Q: What surface of the target, a DUF1795 domain-containing protein, does this minibinder cover?

The target sequence is MVEIYEDHGIRFQYPADWEMEVTDDGPVTTVSIQSPSGLAFAIVTMDETCPAPAEVADEALEAMREEYPTLDASPALETIASHGAAGHDVEFLSLDMTNSCEIRCFRTPRRTIFLFGQWSDLDSAENAAYFGDVKRSLSEMDS

The starting binder is MEDEEERRRRRLYYLIVLVLLENLENQLKFIYARVLEKKDDDDDDDDDDDGDEDAELDEEAIEEIREYIADLKDAIRYFNR

This is the structural model for those sequences.
């Protein structure tokens, strides 16, 4: 069962039993979704100042490295909402548990879309699949 | 101008740090719940605790870490206002 977020020029689906919160801060809107256990979550930002996607993705990875200096990251490229998205696949240890993270960023004519998905080995493999569903459902709705 | 670009980077940095701290706090809650469940499993078994000598599940250390995380989240929210 899914819920839908549709605003700020994008639309995507997320699990209905997850908690969702929206925060507006000027030209940037942030949507967060969190699993019931709190061990999986995603962030989607919509930035109307249109920063370069590779810079945003690298800055996010840099922030993660300051907290987890030994994280393992590899570059990633994929298509999201018919746009080429740049980013990173990340793994890091927290409390002796492996956490996985995907950083993805692409730009439309009106905004830069940043996606950050994270899940932990503490939870079921079903949580690992949620971010793929979010990315797959994401579409541009701006007119 | 330069202040707007630096402000954007600071906003992204604090967003990432806040979500990482929230994740850590949730992981601690999950581990703590498992520690409590393990204590309840000591009903009629009367086994010695060979399978339970995992010292990394120290309740006191977990609570100290949770308190530190809460303080960090408060500080980040204050500076990001």
């Amino acid at each position: 069962m899914v819920e839908i977020y549709e605003d700020h020029g994008i639309r995507f689906q997320y699990p209905a039993d997850w908690e969702m919160e929206v925060t507006d801060d000027g030209p940037v809107t942030t949507v967060s979704i969190q699993s019931p256990s709190g061990l999986a979550f995603a962030i989607v930002t919509m930035d109307e100042t249109c920063p370069a996607p590779a810079e945003v993705a690298d800055e996010a990875l840099e922030a993660m490295r300051e907290e987890y200096p030994t994280l393992d990251a590899s570059p990633a490229l994929e298509t999201i909402a018919s746009h080429g998205a740049a980013g990173h696949d990340v793994e890091f240890l927290s409390l002796d548990m492996t956490n996985s993270c995907e950083i993805r960023c692409f730009r439309t004519p009106r905004r830069t879309i940043f996606l950050f998905g994270q899940w932990s080995d503490l939870d079921s493999a079903e949580n690992a699949a949620y971010f793929g569903d979010v990315k797959r459902s994401l579409s541009e709705m701006d007119s | 101008m330069e202040d707007e670009e630096e402000r954007r980077r600071r906003r992204l940095y604090y967003l990432i740090v806040l979500v990482l701290l929230e994740n850590l706090e949730n992981q601690l809650k999950f581990i703590y719940a498992r520690v409590l469940e393990k204590k309840d499993d000591d009903d009629d078994d009367d086994d010695d605790d060979d399978g339970d000598e995992d010292a990394e599940l120290d309740e006191e250390a977990i609570e100290e870490i949770r308190e530190y995380i809460a303080d960090l989240k408060d500080a980040i929210r204050y500076f990001n206002r």

A: The binder's first helix lies across a target helix, the neighboring strands and nearby loops, a surface mixing hydrophobic and acidic side chains. All structures and changes in binding here come from computation, not measurement.

Q: Taking the starting binder as the working design, what about arginine in place of its Tyr13 and glutamate in place of its Gln27?

A: Predicted affinity is about the same. Arg13 trades packing and a hydrogen bond for a salt bridge to target Glu66, while Glu27 preserves the hydrogen bonds to target Ser94 and Asn99.

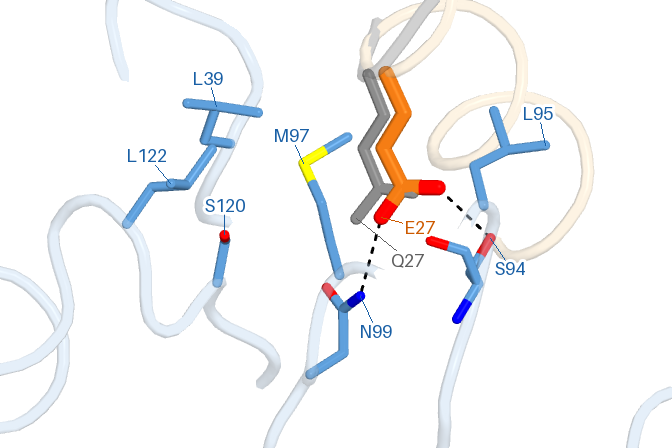
Glutamate in place of Gln27 near target Ser94 and Asn99, with the old side chain gray, the new orange and target residues blue. The close-ups each come from a single predicted structure, whose polar contacts are dashed; the text goes by what most predictions agree on, which may be fewer bonds.

Q: Lysine in place of Arg9, with tyrosine in place of Phe30?

A: Predicted affinity hardly moves. Lys9 still touches target Glu59 but loses the salt bridge, which seems dispensable. Tyr30 rests on target Leu39 and Leu122, as phenylalanine does.

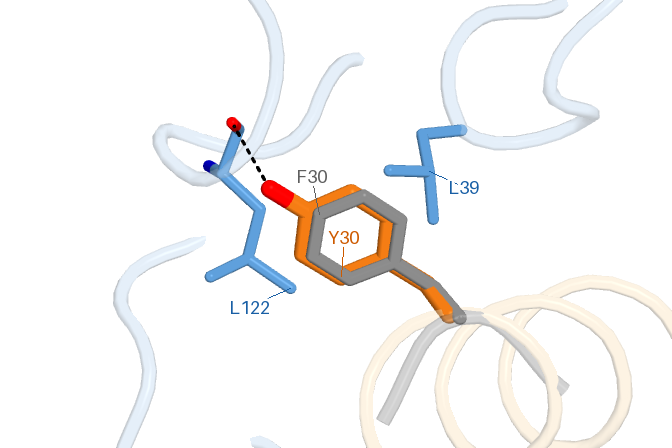
Tyrosine in place of Phe30, with target Leu39 and Leu122.

Q: How about lysine in place of Leu20 and glutamine in place of Leu24?

A: This variant has lower predicted affinity. Lys20 gains a salt bridge to target Glu67 but leaves Met64, and Gln24 only grazes target Leu95. Lost hydrophobic packing may outweigh the new charge pair.

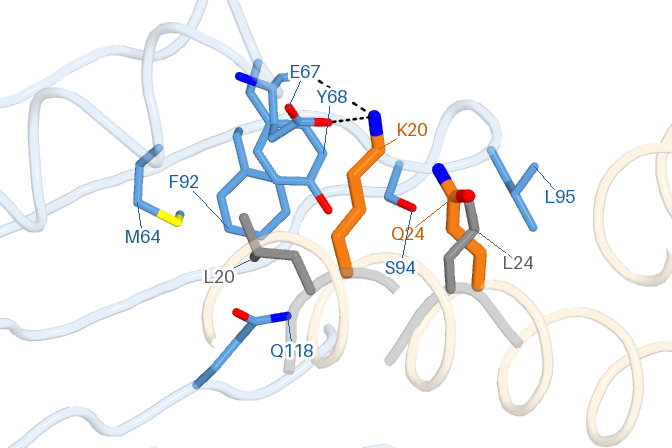
Lysine in place of Leu20 and glutamine in place of Leu24, near target Met64, Glu67 and Leu95.

Q: Arginine in place of Leu24, alone?

A: Predicted affinity is essentially unchanged. Arginine keeps the contact with target Leu95, probably through its long hydrocarbon stem.

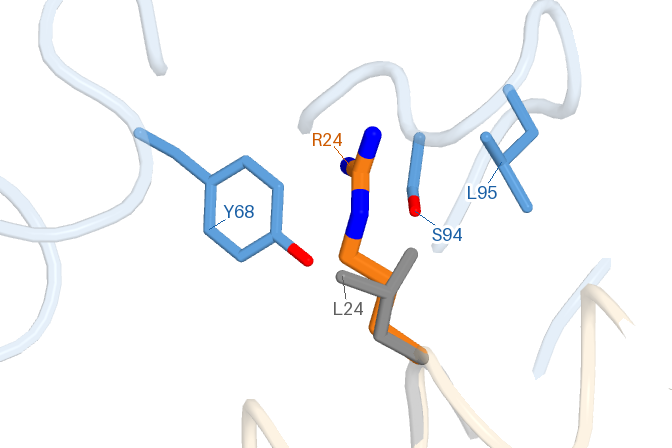
Arginine in place of Leu24, with target Ser94 and Leu95.

Q: What does valine in place of Asn26 do?

A: It leaves predicted affinity similar. The hydrogen bond to the backbone of target Gly38 goes, but valine lies against Gly38 and Leu39, perhaps compensating.

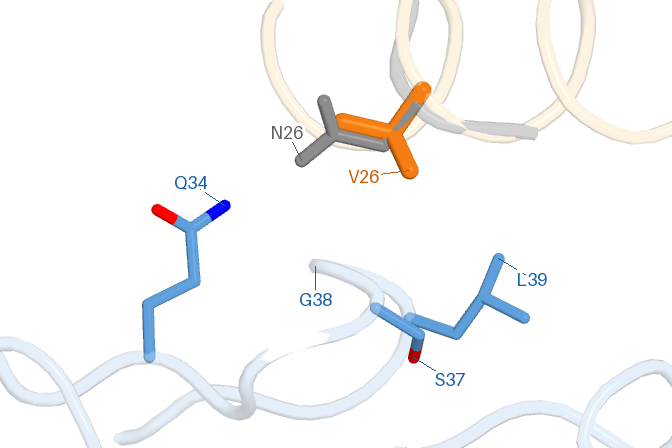
Valine in place of Asn26, beside target Gly38 and Leu39.

Q: And alanine in place of Leu28?

A: Predicted affinity holds steady. Alanine scarcely reaches target Leu95, so leucine's packing there apparently adds little.

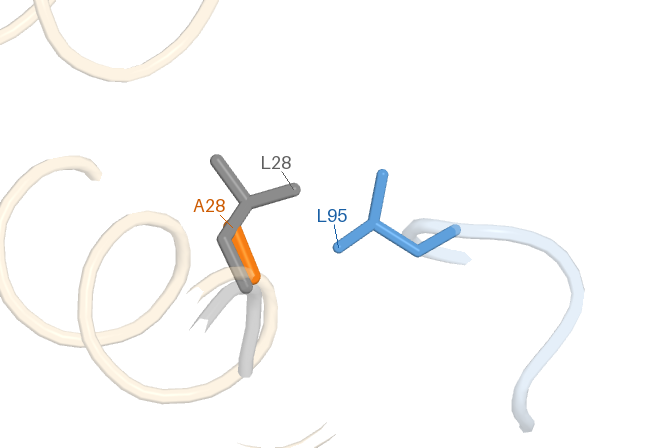
Alanine in place of Leu28, with target Leu95.

Q: Tyrosine in place of Ile16?

A: Predicted affinity is far lower. Isoleucine nestles among target Ala60, Ala63, Phe114 and Phe116, where a rigid ring with a hydroxyl probably fits poorly. The variant has no reliably modelled binding position.

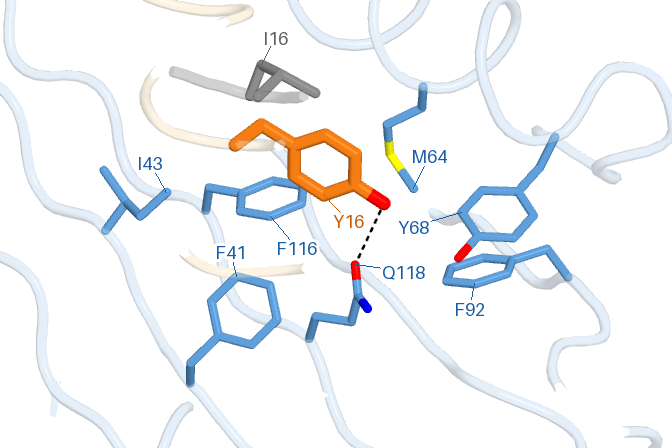
Tyrosine in place of Ile16, with target Phe41, Met64 and Phe116.

Q: What about lysine in place of Val17?

A: There is little change in predicted affinity. Lysine keeps valine's contact with target Glu67 and adds salt bridges to Glu66 and Glu67, perhaps too exposed to water to matter. The starting binder remains the working design.

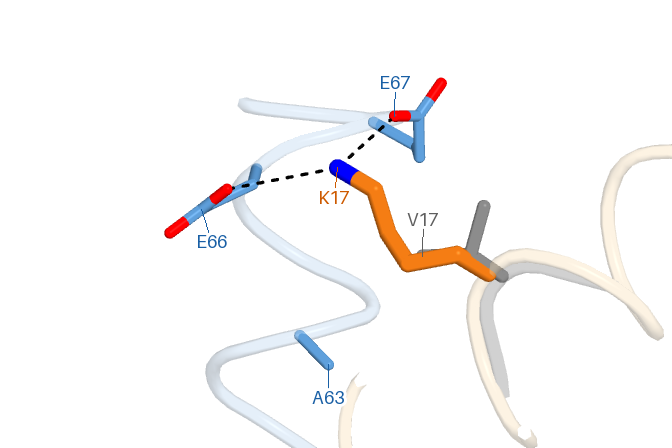
Lysine in place of Val17, near target Glu66 and Glu67.

Q: Alanine in place of Arg9, plus tryptophan in place of Ile16?

A: Predicted affinity is much lower, and the binder cannot be placed with confidence. Alanine cannot pair with target Glu59, but the Lys9 variant tolerates losing that bridge. Tryptophan crowding the hydrophobic pocket is the likelier cause.

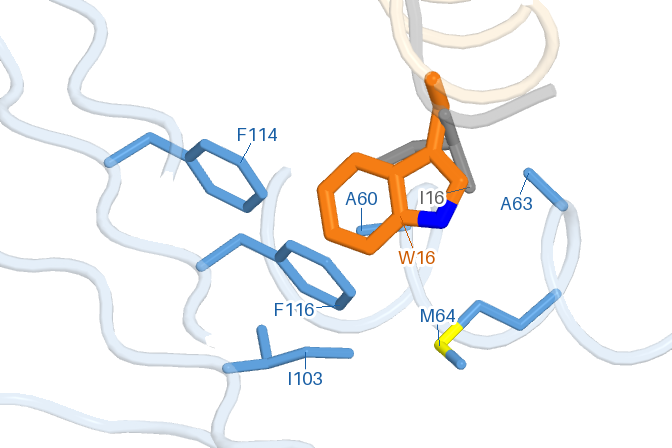
Tryptophan in place of Ile16, among target Ala60, Phe114 and Phe116.

Q: Tryptophan in place of Arg11, and valine in place of Leu20?

A: The pair gives lower predicted affinity. Trp11 stays against target Val28 but forfeits the salt bridge to Asp25. The shorter Val20 touches target Tyr68 but misses Met64 and Glu67. Either loss could be responsible.

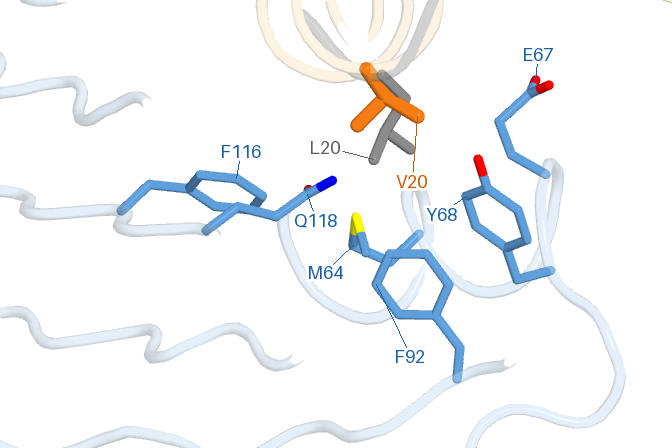
Valine in place of Leu20, with target Met64, Glu67 and Tyr68.

Q: How does valine in place of both Leu24 and Gln27 fare?

A: Predicted affinity is lower. Val24 still meets target Leu95, whereas Val27 cannot hydrogen-bond to target Ser94 and Asn99. The tolerated Glu27 keeps those bonds, suggesting that they matter.

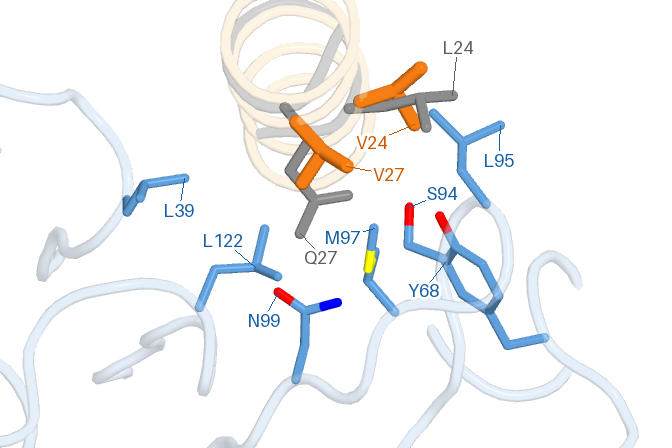
Valine in place of Leu24 and Gln27, near target Ser94, Leu95 and Asn99.

Q: Aspartate in place of Asn26, with serine in place of Phe30?

A: Here predicted affinity is lower. Asp26 hydrogen-bonds to target Gln34 instead of the Gly38 backbone, and little Ser30 loses nearly all contact with target Leu39 and Leu122. The missing ring is a plausible cause, though added negative charge could contribute.

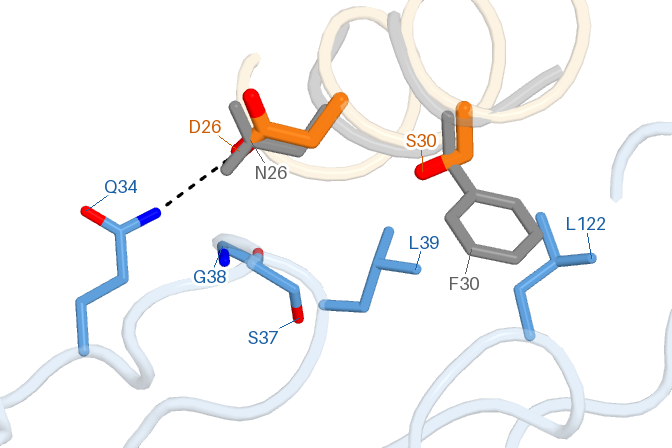
Aspartate in place of Asn26 and serine in place of Phe30, near target Gln34, Gly38, Leu39 and Leu122.

Q: What about arginine in place of the binder's own Tyr68, on its second helix?

A: Predicted affinity is higher. The tyrosine has no lasting contact with the target, while arginine forms a salt bridge to target Glu67, apparently extending the interface without sacrificing packing. Binder Asn23 also gains a hydrogen bond to the target's Leu39 backbone. This variant becomes the working design.

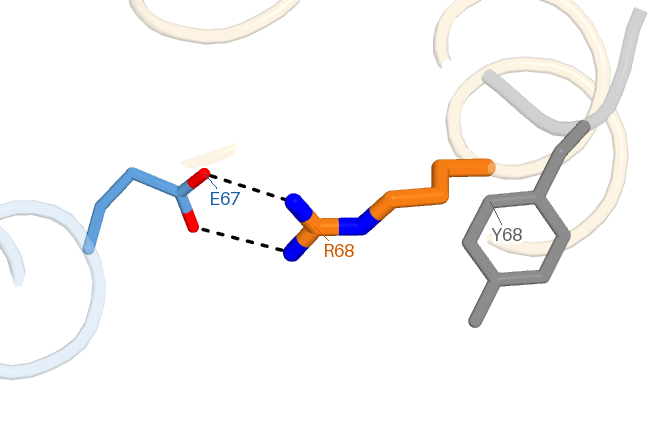
Arginine in place of binder Tyr68 beside target Glu67, with the old binder laid onto the new pose.

Q: From there, asparagine in place of Ile16?

A: Predicted affinity is far lower, with no dependable model of the complex. Asparagine is close to isoleucine in size, so the likely problem is burying a polar amide against the target's alanines and phenylalanines.

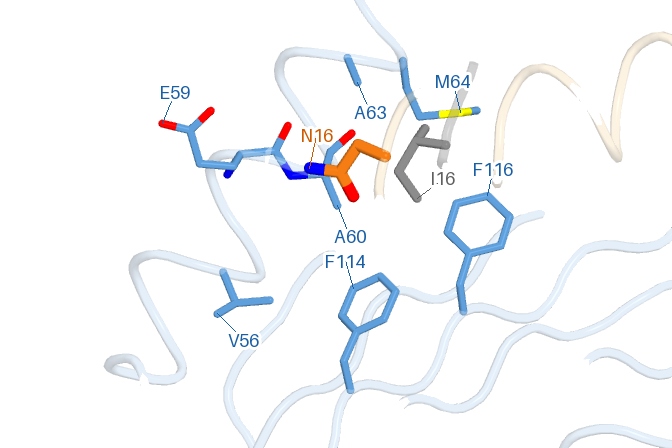
Asparagine in place of Ile16, among target Ala60, Ala63, Phe114 and Phe116.

Q: Arginine in place of Leu20, with leucine in place of Phe30?

A: Much lower predicted affinity results, and how the binder sits is uncertain. Arginine puts a charge where leucine meets target Met64 and Tyr68, and Leu30 removes the ring beside target Leu39 and Leu122. Both could hurt.

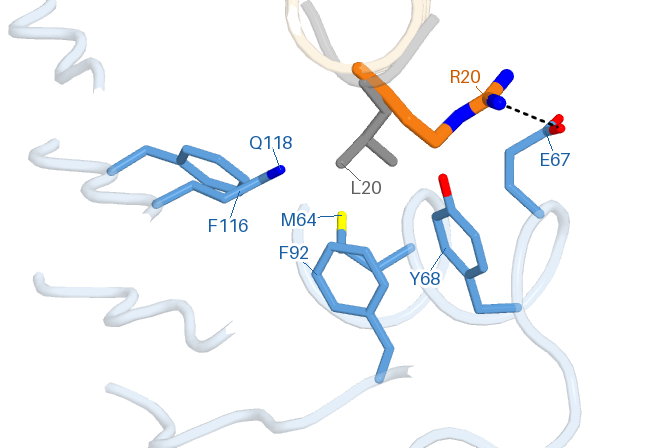
Arginine in place of Leu20, near target Met64 and Tyr68.

Q: Lysine in place of Arg11, and methionine in place of Ile16?

A: Predicted affinity is comparable to the working design's. Lys11 keeps the salt bridge to target Asp25. Met16 retains isoleucine's partners and adds target Met64, suggesting that a flexible hydrophobic chain fits, although binder Leu12 loses some packing.

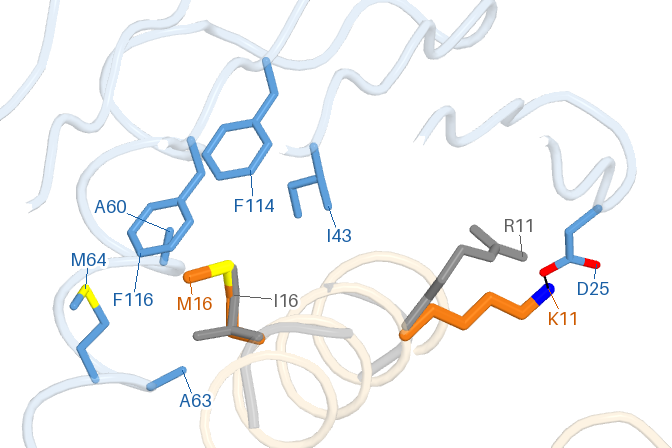
Methionine in place of Ile16 and lysine in place of Arg11, with target Asp25, Met64, Phe114 and Phe116.

Q: Tyrosine in place of Phe30, with histidine in place of Ile31?

A: Predicted affinity is higher, and both replacements join the working design. Tyr30 keeps the packing on target Leu39 and Leu122, His31 gives up isoleucine's contact with target Leu95, and binder Gln27 shifts from target Leu122 to Met97. These contacts do not explain the gain, and neither replacement can be credited alone.

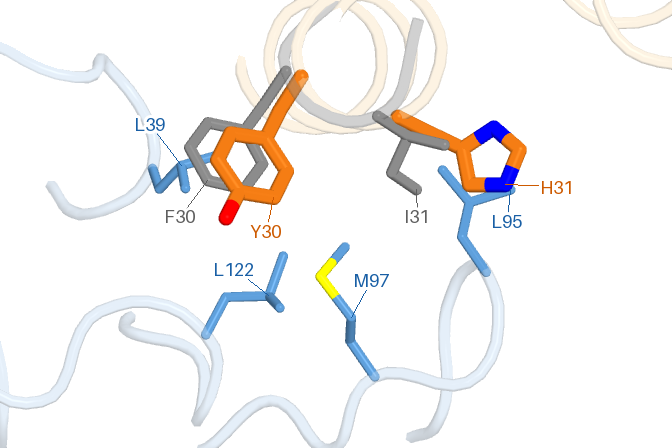
Tyrosine in place of Phe30 and histidine in place of Ile31, with target Leu39, Leu95 and Leu122.

Q: And tryptophan in place of Val17?

A: Predicted affinity is far lower. Where valine merely brushes target Ala63, tryptophan hydrogen-bonds to its backbone and presses against Ala63, Glu66 and Glu67. However, binder Tyr13 loses its hold on target Glu66, and binder Asn23 its bond to target Gly38. The bulky ring may displace the helix.

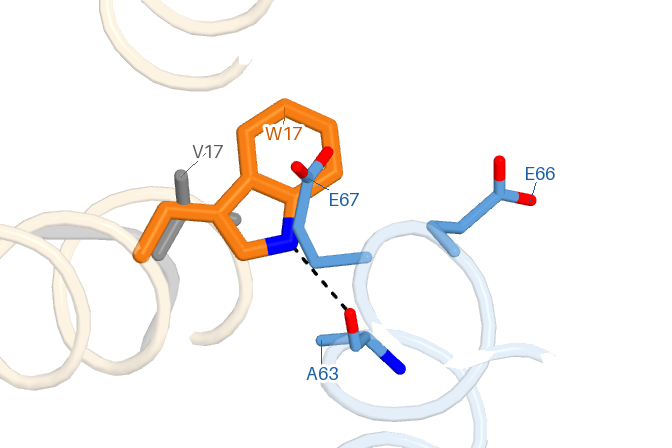
Tryptophan in place of Val17, near target Ala63, Glu66 and Glu67.

Q: Which design comes out best?

A: The one carrying Tyr30, His31 and Arg68, which has a confidently modelled interface and higher predicted affinity than the start.

Its sequence is MEDEEERRRRRLYYLIVLVLLENLENQLKYHYARVLEKKDDDDDDDDDDDGDEDAELDEEAIEEIRERIADLKDAIRYFNR

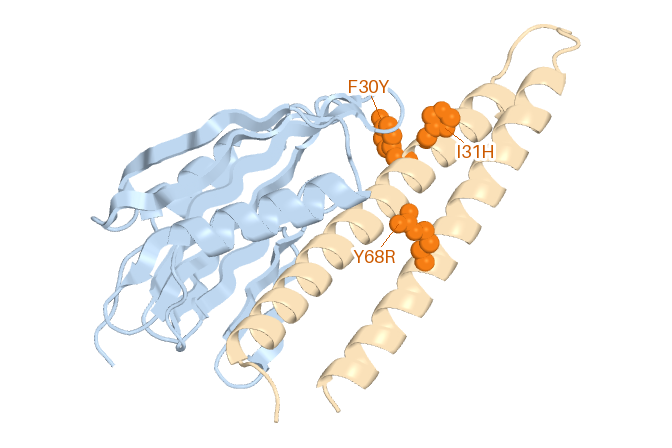
The final complex, with the target pale blue, the binder pale orange and side chains differing from the start as orange spheres.

Q: What does this target want from a binder?

A: The predictions favor a hydrophobic helix face. Binder position 16 needs a nonpolar, nonaromatic side chain, isoleucine or methionine, against target Phe114 and Phe116. Binder Leu12, Leu15 and Val19 extend that face, though no variant replaces them. Leucine at 20 and an aromatic ring at 30 look worth keeping, as do hydrogen bonds from position 27 to target Ser94 and Asn99, but that evidence comes from paired replacements.

At the acidic rim, the predictions favor binder Arg68 pairing with target Glu67, and perhaps a positive residue at 11 for target Asp25, while binder positions 24, 26 and 28 tolerate some change. They disfavor large rings or a polar amide at 16, tryptophan at 17, and probably charged or shorter side chains at 20.